User: The target is an SRPBCC domain-containing protein from Echinicola, and the binder is a 77-residue minibinder built of helices.
Target sequence: MTSIEHLNPIKASKETVYQALISQEGLGKVWTPKLSVRPEVGAINEFDFDEGYITKMKVLELKDNERVFWECVDSDEEWIGTKISFELIEKDGITDVVLKHYDWRELTDFYRFCNYHWAMFLKRLKEYCEGK
Starting binder sequence: QRRDAELARRLARYRREAMEELRSSGARDGGGRRTVRRYFRLLRELEAEADDAAISAQIFSFFPRLKRAFREAVRAQ

Here is the predicted structure of the unmutated complex.
Amino acid sequence: MTSIEHLNPIKASKETVYQALISQEGLGKVWTPKLSVRPEVGAINEFDFDEGYITKMKVLELKDNERVFWECVDSDEEWIGTKISFELIEKDGITDVVLKHYDWRELTDFYRFCNYHWAMFLKRLKEYCEGK
Amino acid sequence: QRRDAELARRLARYRREAMEELRSSGARDGGGRRTVRRYFRLLRELEAEADDAAISAQIFSFFPRLKRAFREAVRAQ
Repeated sequence: MTSIEHLNPIKASKETVYQALISQEGLGKVWTPKLSVRPEVGAINEFDFDEGYITKMKVLELKDNERVFWECVDSDEEWIGTKISFELIEKDGITDVVLKHYDWRELTDFYRFCNYHWAMFLKRLKEYCEGK
Repeated sequence: QRRDAELARRLARYRREAMEELRSSGARDGGGRRTVRRYFRLLRELEAEADDAAISAQIFSFFPRLKRAFREAVRAQ
């Protein structure tokens, strides 16, 4: 099993970052503008990437201002069954975001692109949180 | 903005060119795999230029389409 892992410092409170990761507005600006998101455990959040590509993420855990945890229940075949976690650790006005996307079955070309895709996601998250 | 419109035009061009190349090159001699890898690289470069989530989402959606087209080309042999 293989994982994608990133650490990205953001000059914002963990509350600001957490809200971006659980809300229509935040994820809409950072990941895709076509989405349906509810910030509750057990919810199935939907992300539309155009061209019929819909990703469905079940919310497995929400720890206020500390952790967001999803399981992919529908998407590209390589994503189904994988898990995505965000851990937020704040110190001295900086929140470290630790992103993991794990339980990948193989190191594919799509896996390698997703590694880069998550880096760009985190760059947009940083810009969103810091531009307020 | 103007940059977003340029990126969208480049993406549309890449989509057309990749599909045409996959149809003409076939997958039997590894040509299709080389095509997919080349367009993965071009799309990665395009992703790096995309500040807008909408453009990034459109780029992201093309990868499953590339994979499907390659599998279809392989099956046609």
What does the site look like?

Advisor: It is a largely greasy groove with charged edges. The target's F49, Y53, W79, F110, F113 and H117 form its centre, V30, W31, T32 and P33 lie to one side, and the acidic E51, D76, E78 and D109 sit around it. The binder's helix 3 supplies most of the contacts, with F60 in the centre, and helix 2 adds more. Helix 1 contributes R15. All structures and effects here are computed from modelled interfaces, and no experiment has tested them.

User: Start with helix 1. R15 packs on the target's E51 and forms a salt bridge with it. Predict the direction in which R to L at position 15 shifts affinity for the target.

Advisor: Downward, and by a large margin; predicted affinity drops. The incumbent stays the starting design. The model no longer settles on a reliable arrangement, so no new contacts can be read. A likely reason is that leucine has no charge with which to answer the acidic E51.

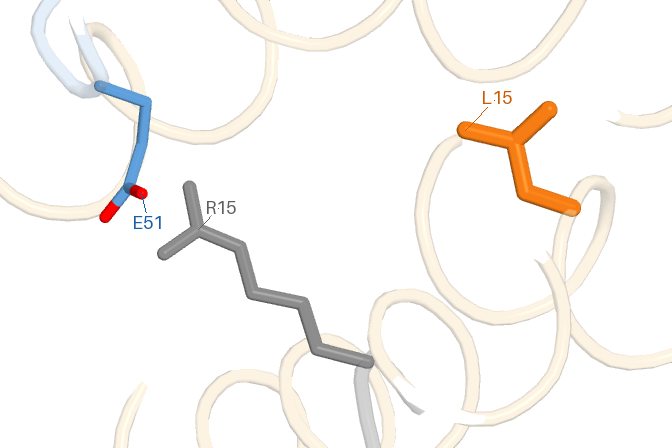
R to L at position 15 of the binder, near the target's E51; old side chain gray, new one orange, target residues blue. In every panel, a dashed line is a polar contact in that particular model; some don't hold up in repeat predictions, and the text doesn't count them.

User: The next trial is on helix 3, where the small A54 packs on the target's P33. Is A to Y at position 54 bad news for binding?

Advisor: Yes, very bad news, according to the prediction, and the incumbent is unchanged. Again the modelled pose is too uncertain to give contacts. The large aromatic ring may simply be too bulky for this spot beside P33.

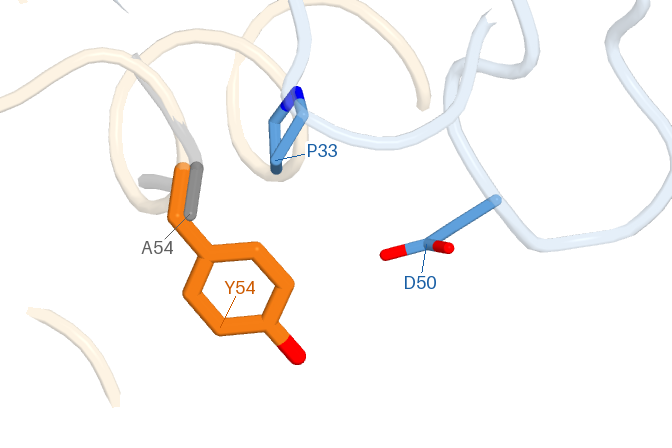
A to Y at position 54 of the binder, with the target's P33 and D50.

User: F60 packs on the target's F49, Y53, W79, F110, F113 and H117. Describe the binding consequence of F to R at position 60.

Advisor: Decline, and a steep one in the predictions, so the incumbent stands. No dependable pose emerges. The probable cause is a positive charge placed among mostly aromatic, non-polar neighbours.

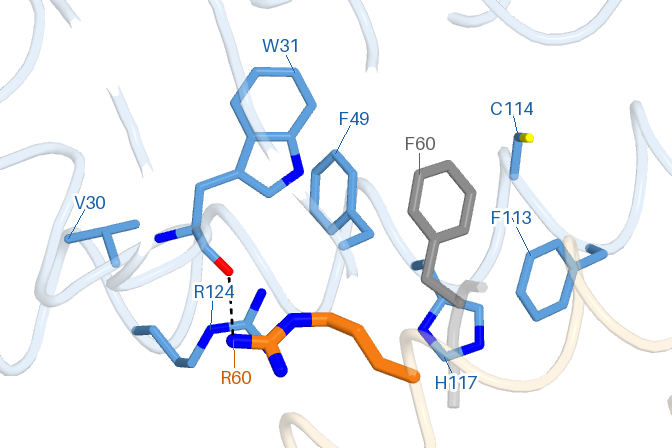
F to R at position 60 of the binder, with target residues including F49, F113, C114 and H117.

User: One position along, S61 hydrogen-bonds to the backbone of the target's F49 and packs on F49 and Y53. How does S to F at position 61 stack up against the incumbent on binding?

Advisor: Behind it, by a clear margin in the predictions; the incumbent keeps S61. The new F61 packs on the target's W31, F49, Y53 and W79, but the neighbouring F60 loses its packing on F49 and Y53. It seems that the larger ring takes space F60 was using, and the serine's hydrogen bond goes too.

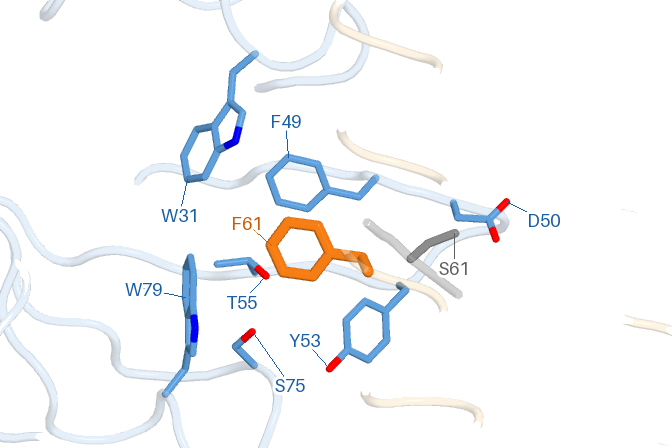
S to F at position 61 of the binder, with the target's W31, F49, Y53 and W79 among the residues drawn.

User: A5, on helix 1, has no steady contact with the target. Is predicted binding lower or higher after A to R at position 5?

Advisor: Neither; it is expected to stay essentially the same, and the replacement is not carried forward. R5 finds no steady target contact either, which probably explains the flat result. The binder's D51 loses a salt bridge with the target's K123 in this model, without visible cost.

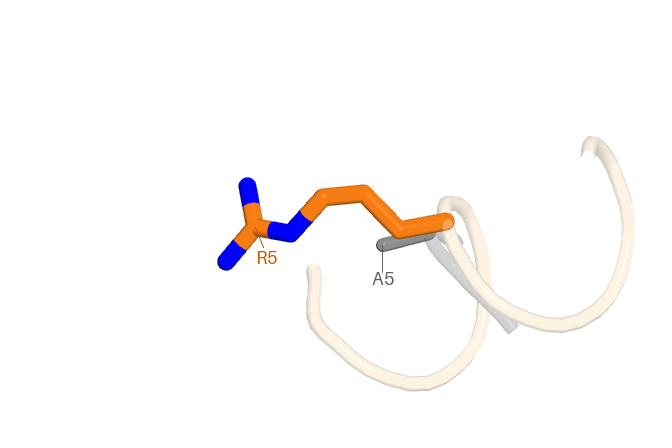
A to R at position 5 of the binder, with no target residue close enough to be drawn.

User: Back to F60, still in its aromatic surroundings. Predict the direction in which F to I at position 60 shifts affinity.

Advisor: Downward; predicted affinity drops plainly, though less severely than with arginine. The incumbent holds. I60 keeps its packing on the target's F49, Y53 and H117 but loses W79, F110 and F113. Isoleucine is greasy too, yet it is smaller and lacks a ring, so it likely fills the site less well.

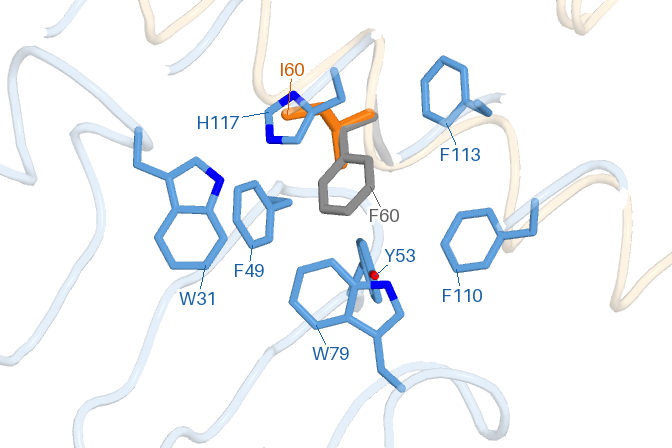
F to I at position 60 of the binder, with target residues including F49, Y53, W79, F110 and F113.

User: R15 returns, with its packing and salt bridge to the target's E51. Is R to K at position 15 bad news for binding?

Advisor: No, it's good news: predicted binding is clearly better, and K15 joins the incumbent. The salt bridge with E51 remains, while the packing on it is lost. Keeping the positive charge fits the result, but the contacts don't show why lysine should surpass arginine. Some helix 2 contacts also rearrange, with L43 now packing on the target's F113.

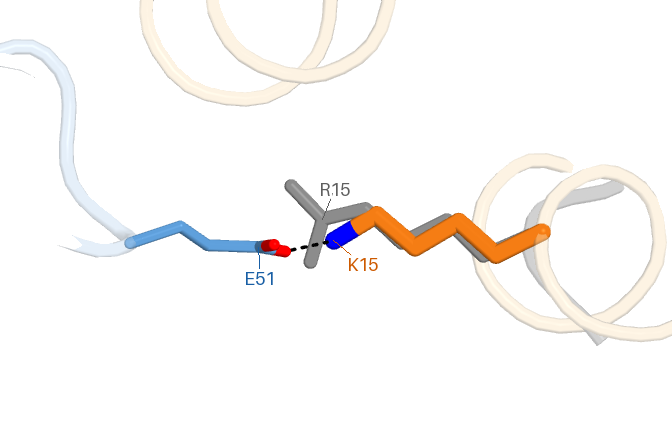
R to K at position 15 of the binder, with the target's E51.

User: In this incumbent, F60 touches the target's F49, Y53, W79, F110, F113, C114 and H117. Describe the binding consequence of F to Y at position 60.

Advisor: Decline, a large one by prediction, so F60 stays. Y60 keeps most of the contacts and gains a hydrogen bond to the target's W79, but loses F113. Elsewhere, the binder's A53 no longer packs on V30 and W31. Tyrosine's polar hydroxyl may sit poorly in such greasy surroundings, and one hydrogen bond doesn't appear to repay the cost.

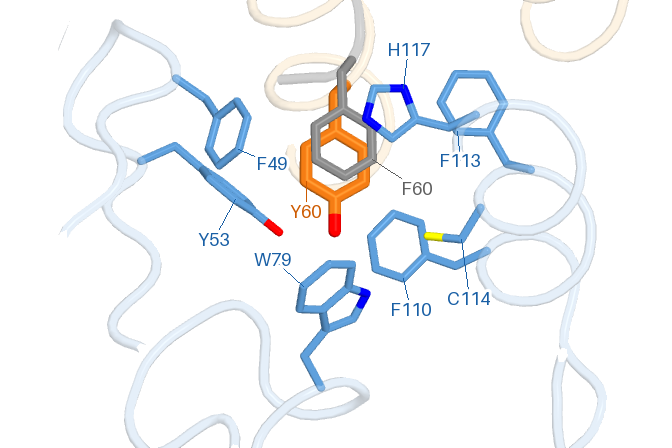
F to Y at position 60 of the binder, with target residues including W79, F110, F113 and H117.

User: On helix 2, L43 packs on the target's F113. How does L to Y at position 43 stack up against the incumbent?

Advisor: Far behind it, in the predictions, and L43 is retained. Y43 actually touches more, packing on the target's F113, Y116 and H117 and hydrogen-bonding to H117. But the binder's R37 loses its salt bridge with D109, which R33 takes up instead, and E47 loses its hydrogen bond to H117. The bigger side chain probably disturbs how helix 2 sits.

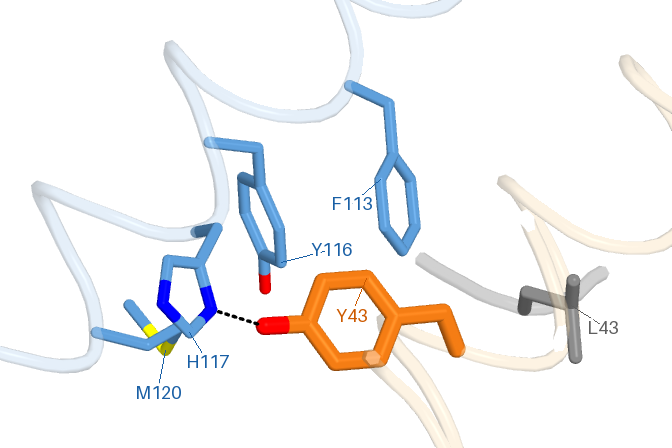
L to Y at position 43 of the binder, with the target's F113, Y116, H117 and M120.

User: K15 now holds the salt bridge with the target's E51. Is predicted binding lower or higher after K to E at position 15?

Advisor: Lower, by a clear margin, so the incumbent keeps K15. E15 has no steady target contact, and the binder's R65 also loses a salt bridge with E51. Glutamate and E51 are both negative, so repulsion is the likely reason.

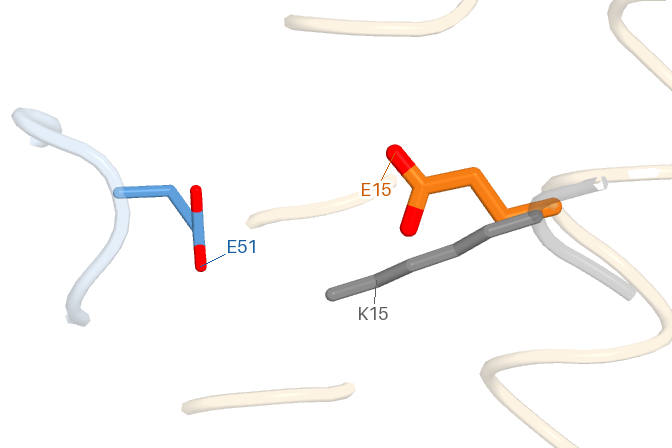
K to E at position 15 of the binder, with the target's E51.

User: S61 still hydrogen-bonds to the backbone of the target's F49 and packs on F49 and Y53. Predict the direction in which S to G at position 61 shifts affinity.

Advisor: Upward; predicted affinity rises clearly, and G61 joins K15 in the incumbent. The hydrogen bond disappears and only light contact with the target's F49, E51 and Y53 remains, while the binder's P64 now packs on D76. With no side chain, glycine may let the helix sit comfortably against this surface, though the contacts alone don't prove it.

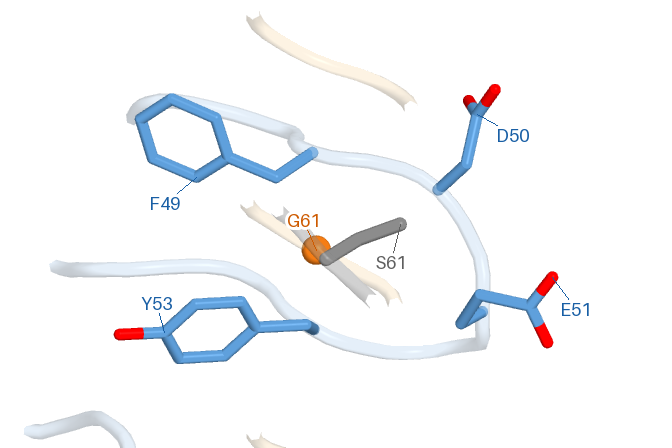
S to G at position 61 of the binder, with the target's F49, D50, E51 and Y53.

User: A54 still packs on the target's P33. Is A to E at position 54 bad news for binding?

Advisor: Neither good nor bad; predicted binding is about level, and the incumbent keeps alanine. E54 still packs on P33, and no other contact changes. Glutamate is slimmer than tyrosine and flexible, so it can probably be accommodated here.

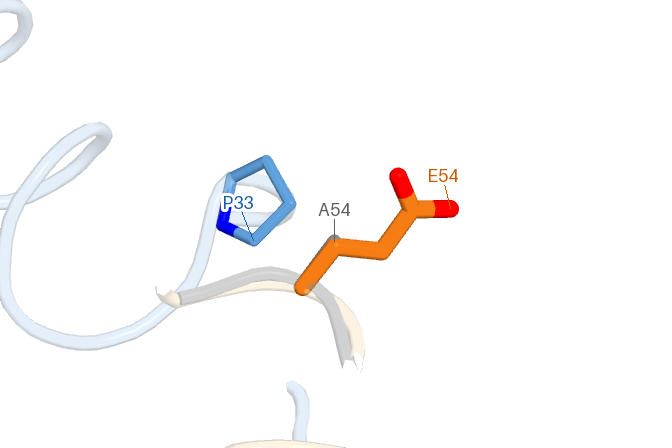
A to E at position 54 of the binder, with the target's P33.

User: The binder's D51, in the loop between helices 2 and 3, now has only a loose brush with the target's R124. Describe the binding consequence of D to S at position 51.

Advisor: None, as far as the predictions can tell, and D51 stays in the incumbent. S51 makes no steady target contact. There was little interaction to lose, which likely accounts for the result.

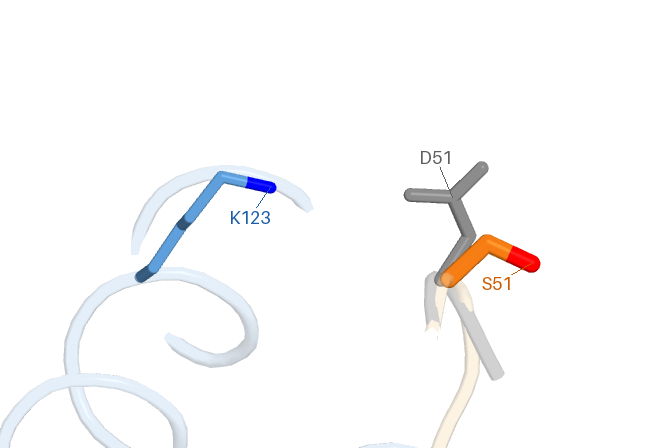
D to S at position 51 of the binder, with the target's K123.

User: R65, on helix 3, packs on the target's E51. How does R to H at position 65 stack up against the incumbent?

Advisor: Far behind it, by prediction; R65 remains. The model gives no trustworthy pose, so the new contacts are unknown. Histidine is shorter and usually mostly uncharged, so it is probably a poorer partner for the acidic E51.

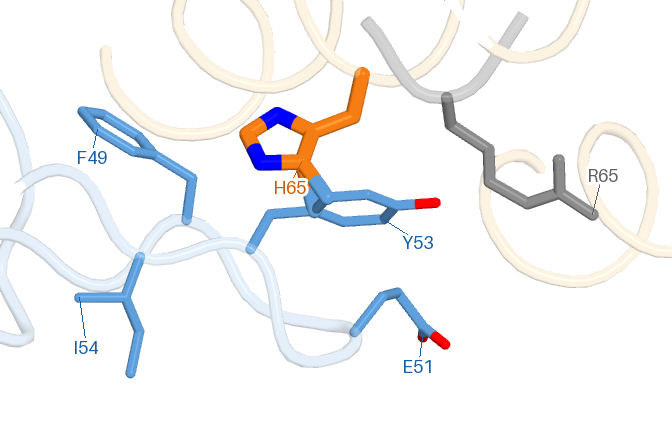
R to H at position 65 of the binder, with the target's F49, E51, Y53 and I54.

User: On helix 2, E47 hydrogen-bonds to the target's H117 and packs on H117 and M120. Is predicted binding lower or higher after E to W at position 47?

Advisor: Much lower, and the incumbent keeps E47. W47 packs on the target's Y116, H117 and M120, but the hydrogen bond is gone. The binder's A53 also loses V30 and W31, and F60 loses F110. The bulky ring probably gains its own contacts at the expense of helix 3's.

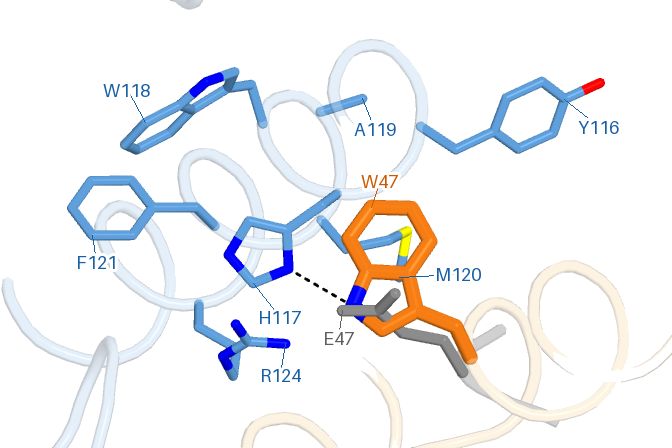
E to W at position 47 of the binder, with target residues including Y116, H117 and M120.

User: G61 makes only light contact with the target's F49, E51 and Y53. Predict the direction in which G to Y at position 61 shifts affinity.

Advisor: Downward, and steeply; predicted affinity drops, and G61 stays. Y61 packs on the target's F49 and Y53, but F60 loses Y53, A53 loses W31 and E47 loses M120. As with phenylalanine here, a large ring seems to crowd out its neighbours.

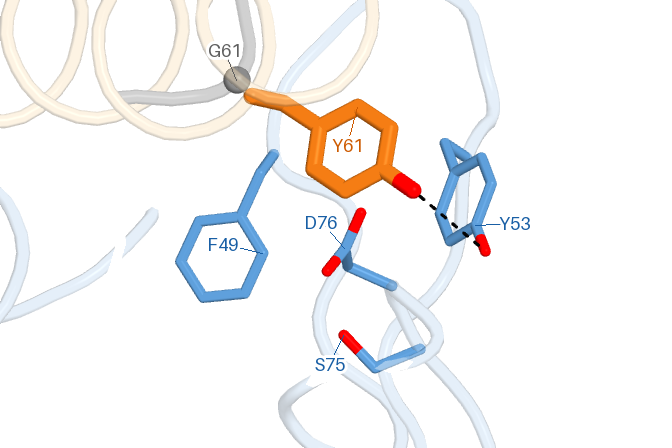
G to Y at position 61 of the binder, with the target's F49, Y53, S75 and D76.

User: A57 packs on the target's T32 and F49. Is A to F at position 57 bad news for binding?

Advisor: Yes, very bad news in the predictions, and the incumbent keeps A57. F57 reaches the target's T32, P33, F49 and D50, yet A53 loses V30 and W31, and A54 loses P33. The likely reason is bulk: the ring appears to displace the small residues beside it.

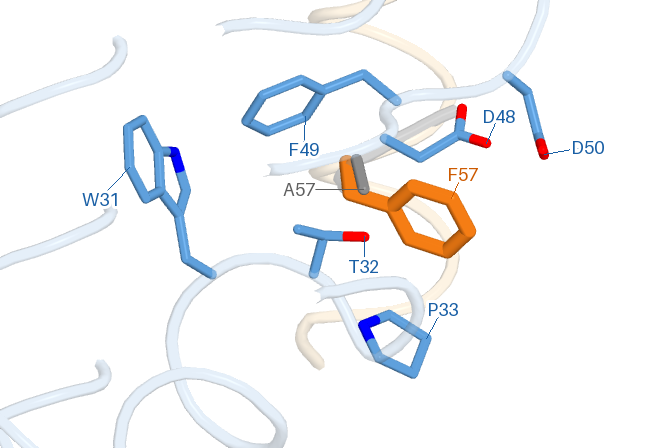
A to F at position 57 of the binder, with target residues including T32, P33, F49 and D50.

User: P64 packs on the target's Y53, D76 and F110. Describe the binding consequence of P to A at position 64.

Advisor: Improvement, and a clear one by prediction; A64 joins K15 and G61 in the incumbent. A64 keeps Y53 and F110 but gives up D76. On helix 2, E47 now packs on the target's F113 and Y116, and F40 on D109. Alanine suits a helix better than proline does, which may be why.

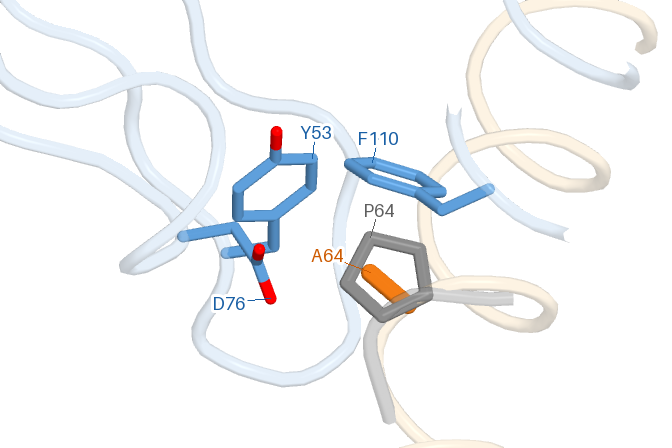
P to A at position 64 of the binder, with the target's Y53, D76 and F110.

User: A53 packs on the target's V30 and W31. How does A to V at position 53 stack up against the incumbent?

Advisor: Behind it, clearly, in the predictions, so A53 is kept. V53 packs on more of the target, namely K29, V30, W31 and R124, while E47 loses F113. The added bulk may fit this close contact poorly, though the contacts leave the cause uncertain.

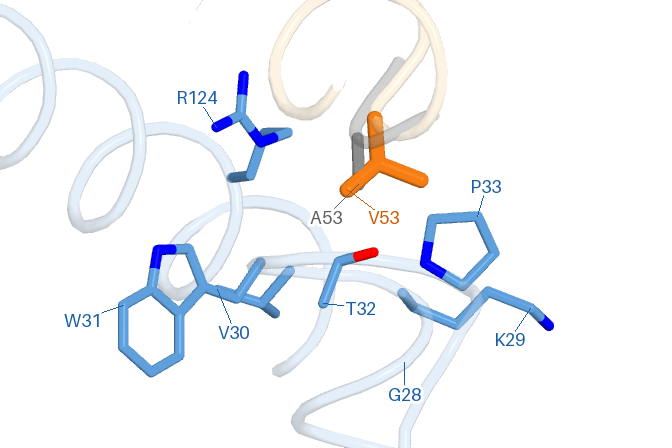
A to V at position 53 of the binder, with target residues including K29, V30, W31 and R124.

User: Which design is best overall, then?

Advisor: The one carrying K15, G61 and A64, which is predicted to bind far better than the starting design.
Final binder sequence: QRRDAELARRLARYKREAMEELRSSGARDGGGRRTVRRYFRLLRELEAEADDAAISAQIFGFFARLKRAFREAVRAQ

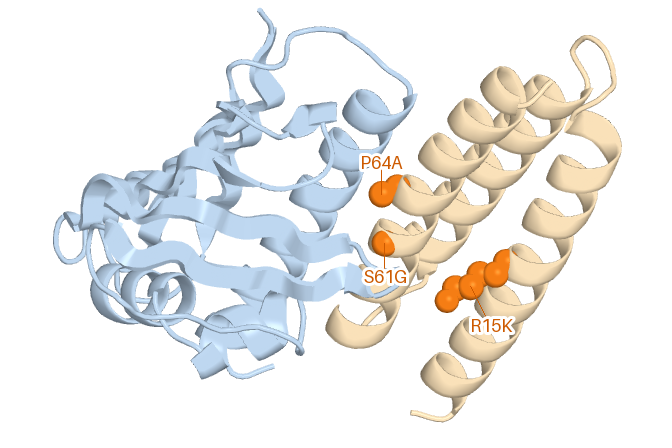
The whole final complex, target pale blue and binder pale orange, with the side chains that differ from the start as orange spheres.

User: What does this target want from a binder?

Advisor: The predictions favor phenylalanine at position 60, in the target's aromatic centre. Arginine, isoleucine and tyrosine all fall short there, so the side chain should be aromatic, full-sized and free of polar groups.

Around it, small residues do best. Position 61 favors glycine over serine, and both over large rings. Alanine is preferred at 53 and 57 over the bulkier residues tried. Position 54 accepts alanine or glutamate but not tyrosine. At 64, alanine beats proline.

Facing the target's E51, position 15 needs a positive charge, with lysine ahead of arginine for reasons the contacts leave open. R65 also seems worth keeping. R37 and K67 form salt bridges with D109 and with D76 and E78, which suits those acidic edges, though neither was varied.

On helix 2, leucine at 43 and glutamate at 47 are favored over the large aromatics tried. Positions 5 and 51 appear tolerant, each on the evidence of one replacement.

The main thing to avoid is adding bulk just to gain contacts: several replacements touch more of the target yet are predicted to bind worse, often as neighbouring contacts disappear. Whether any of these designs really binds remains unknown.